The target is HndB, a subunit of an NADP-reducing hydrogenase; this sequence may cover just one domain.

Target sequence: MNLEELKAIRDKAQKDIQLRQKQARVKIVVGMGTSGIASGAREVLKAFVDEIANRNLVDVMVTQTGEKGLASQEPMIEVLEEGKPGVVYGNMSPEKAKKVVAEHIVNGNPVLEYVIETT

The binder is a nanobody of 121 residues, numbered sequentially rather than by an antibody scheme.

Starting design: EVQLVESGGGLVQAGGFLRLSCELRGSTIEGYFMAWFRQAPGKEREFVAGMRVASIYEEFVKGRFTISRDNAKSTVYLQMSSLKPEDTAIYFCARSSSGSGYPFPDGVDYWGRGTQVTVSS

Here is the predicted structure of the unmutated complex.
């Protein structure tokens, strides 16, 4: 493989990354710091992943972050959609994650009773 | 026999890119959570990215890597860009057990042998 072929592969790969990241309709940020994990963040993350897969929601991306918010409101997640304020949900559980997927991710209606902040 | 075969690693300058591939032989990736982990010398193996349907990234990725899959080819990819010296590690492909959402290292059914990624300044 010559230098021009390597450059072409690099340029295409960079463009594909940018396009895929822009094409995710919904981004979910899950707080996975030590206190979040102790409050059940792994189980919340698993519930999101399972529910998204069961519904075949191909346009969702998840990011795990270290510390997010106050420990008393953990597990915390944030739902981000382009052109809309972020919605932060607190005191999450696997059952609440399923409701957020069904109502917010699928139907576009934030679950107001779980909301602790908008960004 | 079930095998995960990683490829695409190598030496690259900071700011460069690599595309890692992981082919599953002897079984299917369809329906399974597939993941990339990495391990630097003297450090614990850490999650980088994974997917069953939704893609999941560790925070340090910061939009620089993209995981994708091709079920027909039983192959998972990690497209890496804007590489930094701290990305230097052995990158391992992993498949979780069926029905598992997000695998922690102890929830992995199969590990690949790993592919070395070295990012020079």
């Amino acid at each position: 493989m010559n230098l021009e072929e390597l450059k072409a592969i690099r340029d295409k790969a960079q463009k594909d990354i940018q396009l895929r990241q822009k094409q995710a309709r919904v981004k979910i940020v899950v707080g996975m710091g030590t206190s979040g994990i102790a409050s059940g963040a792994r189980e919340v993350l698993k519930a999101f992943v399972d529910e998204i897969a069961n519904r075949n929601l191909v346009d969702v991306m998840v990011t795990q972050t270290g510390e997010k918010g106050l420990a008393s409101q953990e597990p915390m997640i944030e739902v981000l959609e382009e052109g809309k304020p972020g919605v932060v949900y607190g005191n999450m559980s696997p059952e609440k994650a399923k409701k957020v997927v069904a109502e917010h991710i699928v139907n576009g209606n934030p679950v107001l009773e779980y909301v602790i902040e908008t960004t | 026999e079930v095998q995960l075969v990683e490829s695409g690693g190598g030496l690259v300058q900071a700011g460069g890119f690599l595309r890692l591939s992981c082919e599953l032989r002897g079984s299917t990736i369809e329906g399974y959570f597939m993941a990339w982990f990495r391990q630097a010398p003297g450090k614990e193996r850490e999650f980088v990215a994974g997917m069953r349907v939704a893609s999941i990234y560790e925070e340090f990725v910061k939009g620089r890597f993209t995981i994708s899959r091709d079920n027909a080819k039983s192959t998972v990819y990690l497209q890496m860009s804007s590489l930094k010296p701290e990305d230097t590690a052995i990158y391992f492909c992993a498949r979780s057990s069926s029905g598992s959402g997000y695998p922690f290292p102890d929830g992995v059914d199969y590990w690949g042998r790993g592919t070395q990624v070295t990012v020079s300044s």

The site comprises a target helix, including R42 through A53, and a neighbouring strand, V60 through T65. Initially, the binder's CDR2 runs along that strand, while its CDR1 and CDR3 meet the helix. All structures and outcomes here are computed; none is measured. Each candidate carries binder mutations made on the best design so far and is compared with it.

## Candidate 1: E30→S

Is E30→S deleterious to binding?

Prediction: Yes, deleterious. E30, in CDR1, makes no stable contact with the target, yet the serine variant cannot be placed reliably. The contacts do not explain this, and the starting design stays.

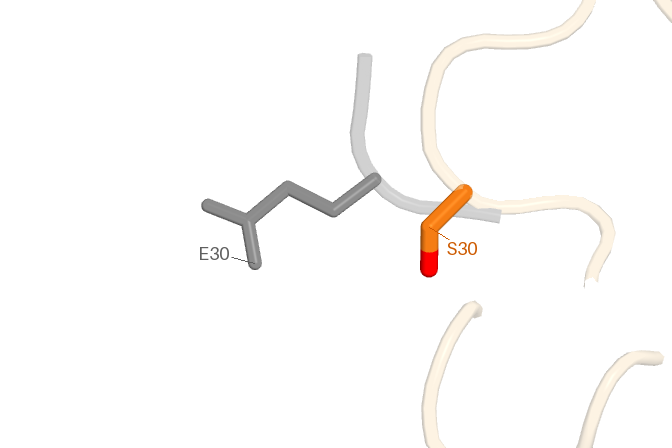
E30→S, with no target residue near enough to draw; close-ups show the old side chain gray, the new one orange and target residues blue. Dashes in these pictures mark polar contacts in a single prediction; a bond that most other predictions lack is treated as absent in the text.

## Candidate 2: E59→Y

If the binder carried E59→Y, would binding get stronger?

Prediction: No, it would weaken greatly. In CDR2, E59 pairs its backbone with target Q64, lies against T65, and hydrogen-bonds to T65 and the G66 backbone. Tyrosine leaves the binding mode uncertain, perhaps because it cannot reproduce glutamate's polar contacts.

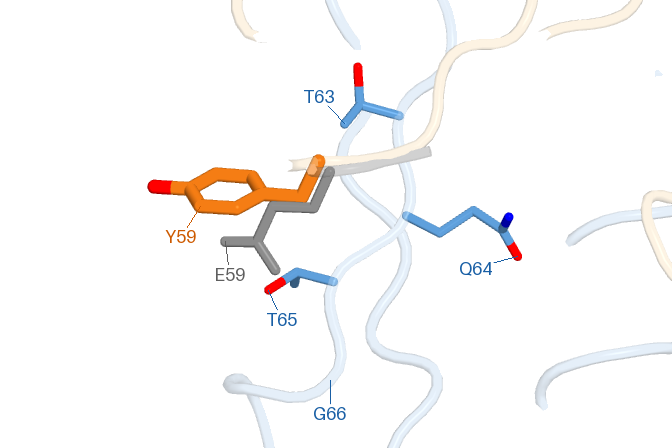
E59→Y beside target Q64, T65 and G66.

## Candidate 3: S55→L

Is binding impaired by S55→L?

Prediction: Yes, severely. S55, in CDR2, hydrogen-bonds to target V62, backbone to backbone. No dependable complex emerges with leucine. Although the bond needs no particular side chain, a bulky one may keep the backbones apart.

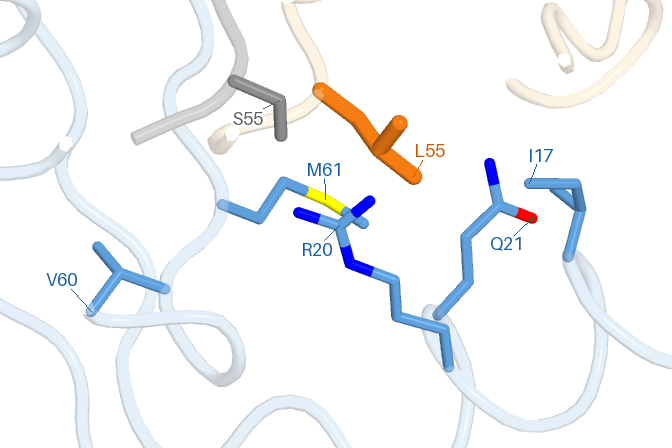
S55→L near target R20, V60 and M61.

## Candidate 4: R52→K/G99→N

With R52→K/G99→N swapped in, does the binder hold on any differently?

Prediction: Yes, it holds on better. In CDR2, lysine rests against target A53 as arginine did. In CDR3, G99 grazed target D50, whereas asparagine has no lasting contact. Binder V53 also loses target N56. These contacts offer no clear explanation, and neither mutation can be credited alone. Both are carried forward.

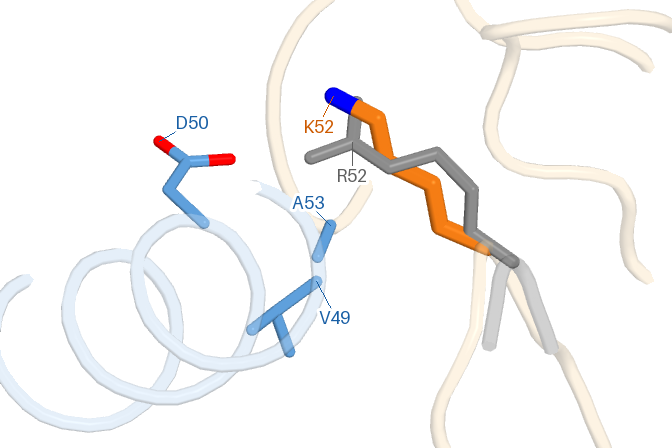
R52→K beside target V49, D50 and A53.

## Candidate 5: S98→P

Is S98→P deleterious to binding?

Prediction: No, it is about neutral. Neither residue at this CDR3 position touches the target consistently, though binder V53 regains target N56. The loop apparently tolerates proline's rigidity here, but the mutation is not kept.

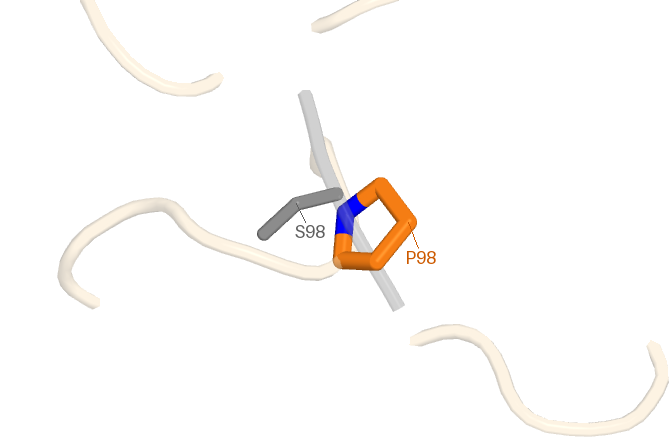
S98→P, with no target residue close enough to show.

## Candidate 6: F33→H/S55→A

Would F33→H/S55→A make binding stronger?

Prediction: No, much weaker. Histidine keeps F33's contact from CDR1 to target V49, and alanine keeps the backbone bond to target V62. However, binder A54 loses target I52 and V60. A more polar ring may suit valine poorly, or serine's hydroxyl may help shape CDR2; the pair leaves this unresolved.

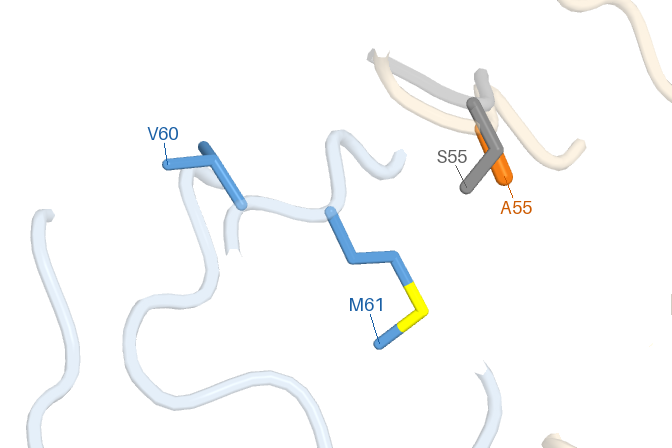
S55→A beside target V60 and M61.

## Candidate 7: V53→T/S100→E

Does V53→T/S100→E impair binding?

Prediction: Yes, heavily. In CDR2, threonine retains valine's contacts with target A53 and V58 and adds I52, but brings a hydroxyl into nonpolar surroundings. In CDR3, S100 brushed target K46 and D50; glutamate brushes only K46 and might be repelled by D50. Either mutation could be responsible.

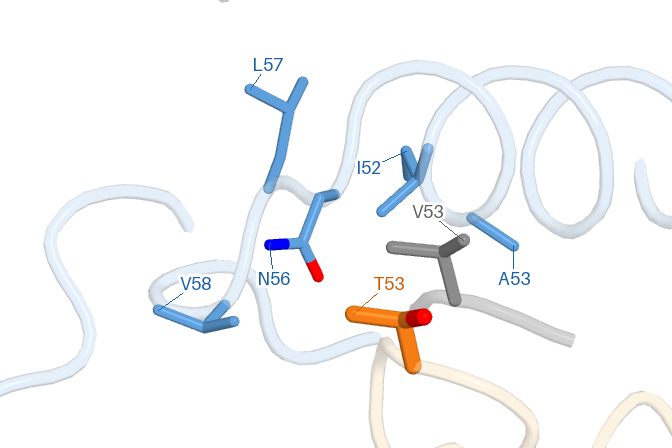
V53→T among target I52, A53 and V58.

## Candidate 8: G101→A

If we swap in G101→A, does the binder's hold change?

Prediction: Yes, it loses hold. G101, in CDR3, skimmed target K46, V49 and D50; alanine leans on R42 instead. Binder K52 gains target V49, while binder Y102 trades target L45 and its Q64 hydrogen bond for K46 and V49. The added methyl seems to shift this loop, though why that costs anything is unclear.

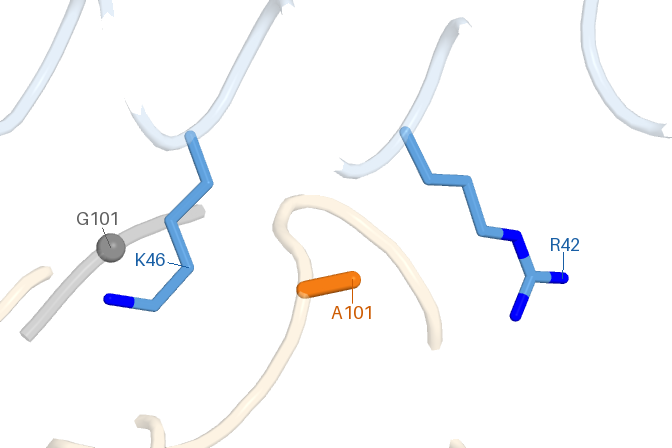
G101→A near target R42 and K46, with the old binder laid onto the new pose.

## Candidate 9: Y102→F/F104→Y

Is Y102→F/F104→Y deleterious to binding?

Prediction: Yes, highly deleterious. Y102, in CDR3, touched target L45 and Q64 and hydrogen-bonded to Q64. Phenylalanine touches L45 and V49, without that bond. Position 104 stays against target R42 with either ring. Removing one hydroxyl or adding the other could be the problem.

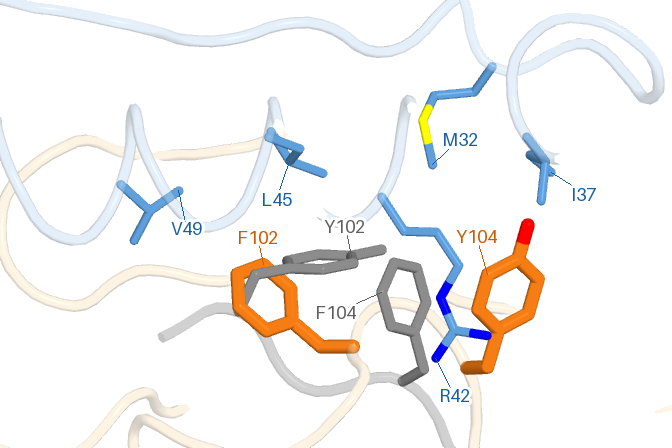
Y102→F/F104→Y near target M32, R42, L45 and V49, with the old binder overlaid on the new pose.

## Candidate 10: E59→T

If the binder carried E59→T, would it bind more strongly?

Prediction: No, far more weakly, with no trustworthy placement on the target. Threonine can hydrogen-bond, but is short and uncharged. Together with the tyrosine result, this suggests that the contacts at target T65 and G66 depend on glutamate's reach and carboxylate.

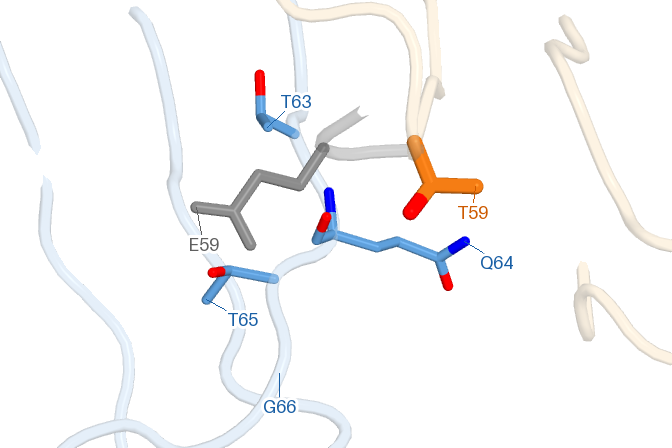
E59→T laid onto the earlier pose, beside target Q64, T65 and G66.

## Candidate 11: I56→L/G101→R

Is binding impaired by I56→L/G101→R?

Prediction: Yes, badly, and the arrangement of the complex becomes uncertain. I56, in CDR2, nestled against target V49, V62 and Q64, bridging helix and strand. Leucine branches differently and may fit poorly. Alternatively, arginine may crowd the spot near target K46 that G101 only skimmed.

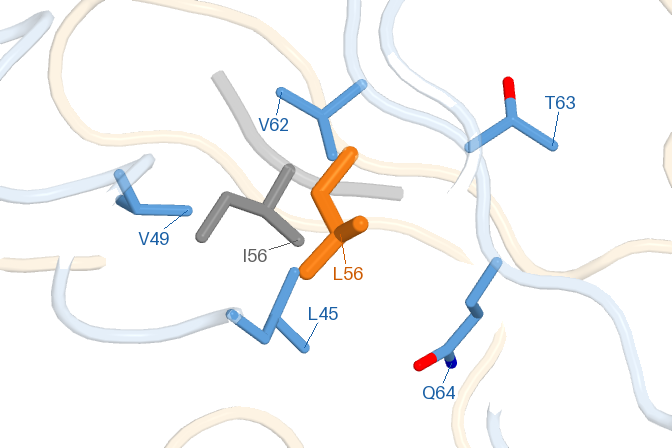
I56→L among target L45, V49, V62 and Q64.

## Candidate 12: E30→S

With E30→S added to the design carrying K52 and N99, is the hold any different?

Prediction: Not really; much as before. Neither glutamate nor serine engages the target steadily. The earlier setback therefore does not look like a general need for glutamate here. E30 stays.

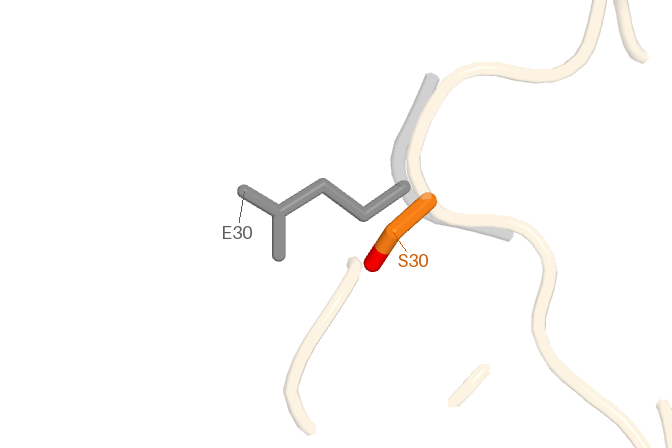
E30→S, with no target residue within drawing range.

## Candidate 13: S55→Y

Is S55→Y deleterious to binding?

Prediction: Yes, strongly so. As with leucine, no reliable binding mode is found. Tyrosine retains a hydroxyl but adds a large ring, supporting the inference that bulk disrupts the backbone pairing with target V62.

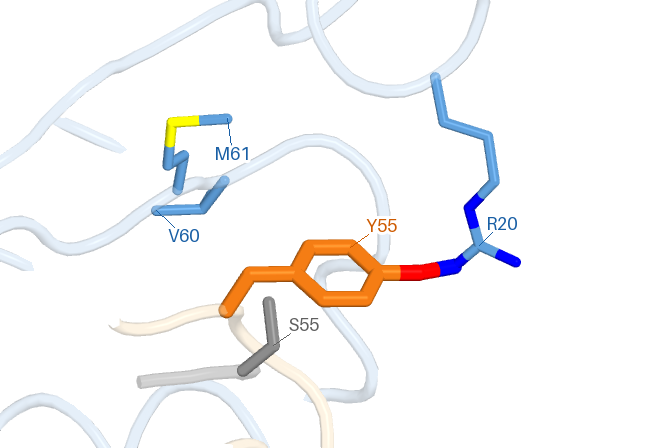
S55→Y near target R20, V60 and M61.

## Candidate 14: Y57→S/S100→K

Would a binder carrying Y57→S/S100→K bind more tightly?

Prediction: No, it would weaken sharply, and its position is unresolved. Y57, in CDR2, covered target M61 and paired its backbone with V62 and Q64. Serine lacks the covering ring, while lysine at 100 brings positive charge near target K46, which S100 grazed. Their effects cannot be separated.

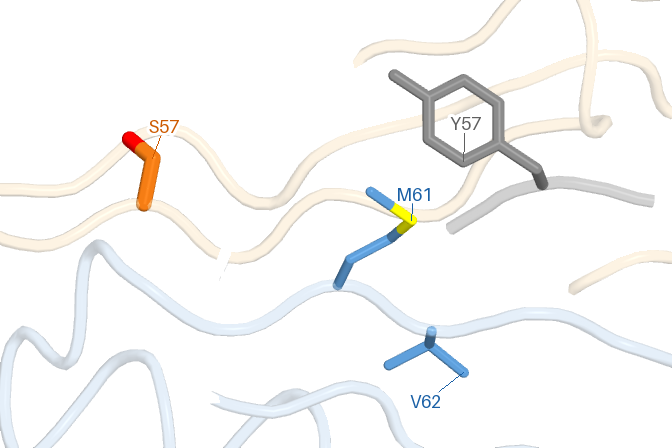
Y57→S laid onto the earlier pose, beside target M61 and V62.

## Candidate 15: P103→A

Does P103→A impair binding?

Prediction: Not at all; binding is enhanced. P103, in CDR3, had no persistent contact, whereas alanine lightly touches target L45 and Q64. Binder S98 gains a backbone hydrogen bond to target K46, and binder K52 reaches target V49. Binder Y102 gains target K46 but gives up L45 and its Q64 hydrogen bond, so that bond is evidently dispensable.

Removing proline's ring may let CDR3 settle better against the helix. This becomes the best design so far.

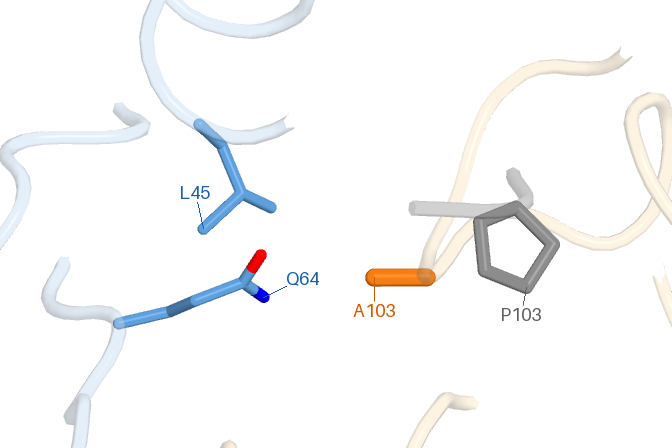
P103→A beside target L45 and Q64, with the old binder laid onto the new pose.

## Candidate 16: Y57→K

If we swap in Y57→K, does the binder hold on differently?

Prediction: Yes, it loses much of its hold, and no convincing complex forms. This time position 57 changes alone. A flexible, charged lysine probably cannot replace the aromatic surface against target M61, which may steady the backbone pairing with V62 and Q64.

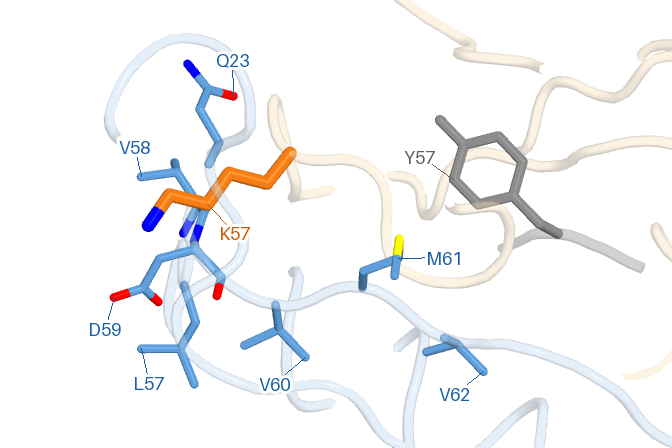
Y57→K laid onto the earlier pose, near target V60, M61 and V62.

## Candidate 17: A103→Y

Is A103→Y deleterious to binding?

Prediction: Yes, markedly. Where alanine just reached target L45 and Q64, tyrosine presses against L45 and V49, and binder E58 loses its hydrogen bond to target Q64. The large ring plausibly disturbs its neighbours more than its added contact repays. Alanine stays.

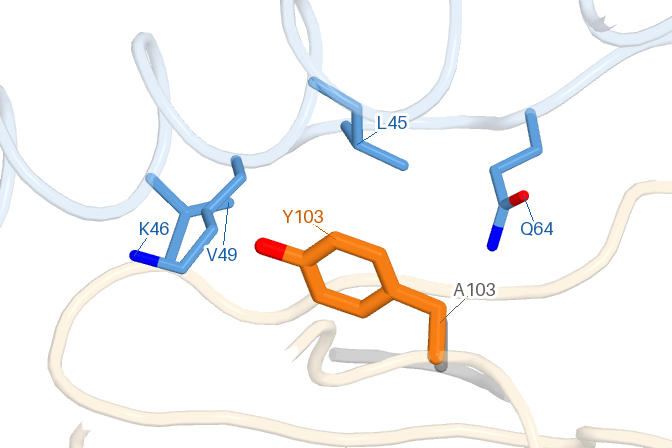
A103→Y near target L45, V49 and Q64, with the old binder overlaid on the new pose.

## Candidate 18: G101→A

If the binder carried G101→A alongside A103, would binding get stronger?

Prediction: No, it would stay about the same. Glycine now has no regular target contact, and alanine again meets target R42. The earlier penalty is absent, perhaps because the loop sits differently without proline. Glycine is retained.

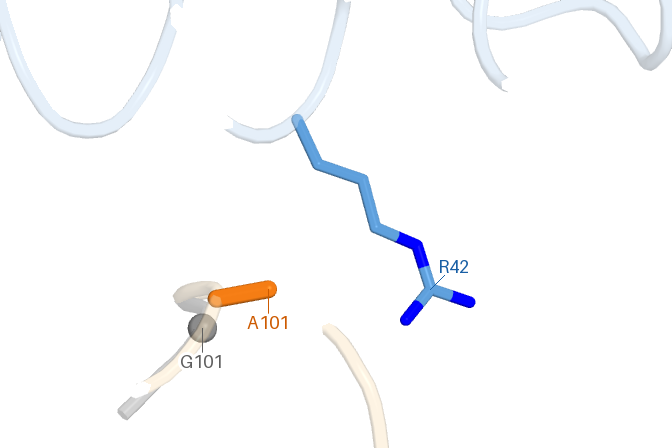
G101→A beside target R42, with the old binder laid onto the new pose.

## Candidate 19: E30→S

Is binding impaired by E30→S in the design carrying A103?

Prediction: No, it is preserved. Once again, neither side chain makes sustained contact with the target, and the mutation is not adopted.

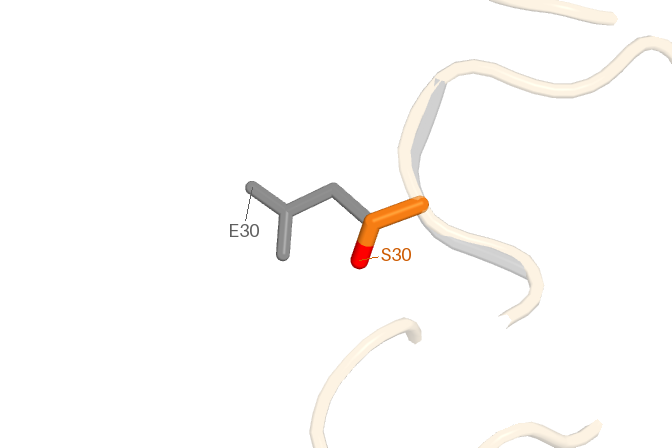
E30→S, with the old binder laid onto the new pose and no target residue close enough to draw.

## What the target wants

The best design overall carries R52→K/G99→N/P103→A. It is predicted to bind far better than the start, through a confidently modelled interface.

Final design: EVQLVESGGGLVQAGGFLRLSCELRGSTIEGYFMAWFRQAPGKEREFVAGMKVASIYEEFVKGRFTISRDNAKSTVYLQMSSLKPEDTAIYFCARSSSNSGYAFPDGVDYWGRGTQVTVSS

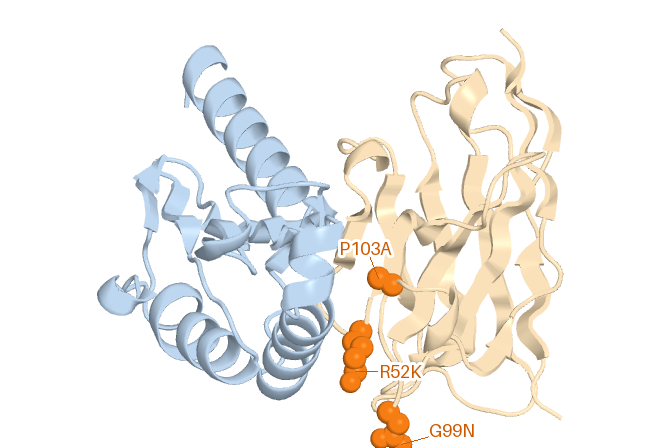
The final complex, with the target pale blue, the binder pale orange and side chains that differ from the start as orange spheres.

Along the target strand, the predictions favor preserving CDR2's backbone pairing with V62 and Q64. The binder does best with a small serine at 55, an aromatic tyrosine at 57 against target M61, and glutamate at 59 bonding to target T65. Binder E58 and framework F47 also meet target Q64.

The target's nonpolar patch of V49, I52, A53, V58, V60 and V62 is covered by hydrophobic binder residues F33, V53, A54 and I56. Mutations among these were tried only in pairs, so their individual requirements are less certain.

Along the helix, the final model favors complementary charges and rings. Binder K52 forms a salt bridge with target D50, and binder D106 with target R42. Binder Y102 lies against target K46, V49 and D50, hydrogen-bonding to D50. Binder F104 meets target M32 and R42, and the backbone of binder S98 bonds to target K46. At binder position 103, alanine is preferred.

The predictions argue against bulk at binder position 55, proline or tyrosine at 103, losing the ring at 57, and replacing E59 with tyrosine or threonine. They favor a CDR2 that stays paired with the strand and a CDR3 with room to settle on the helix.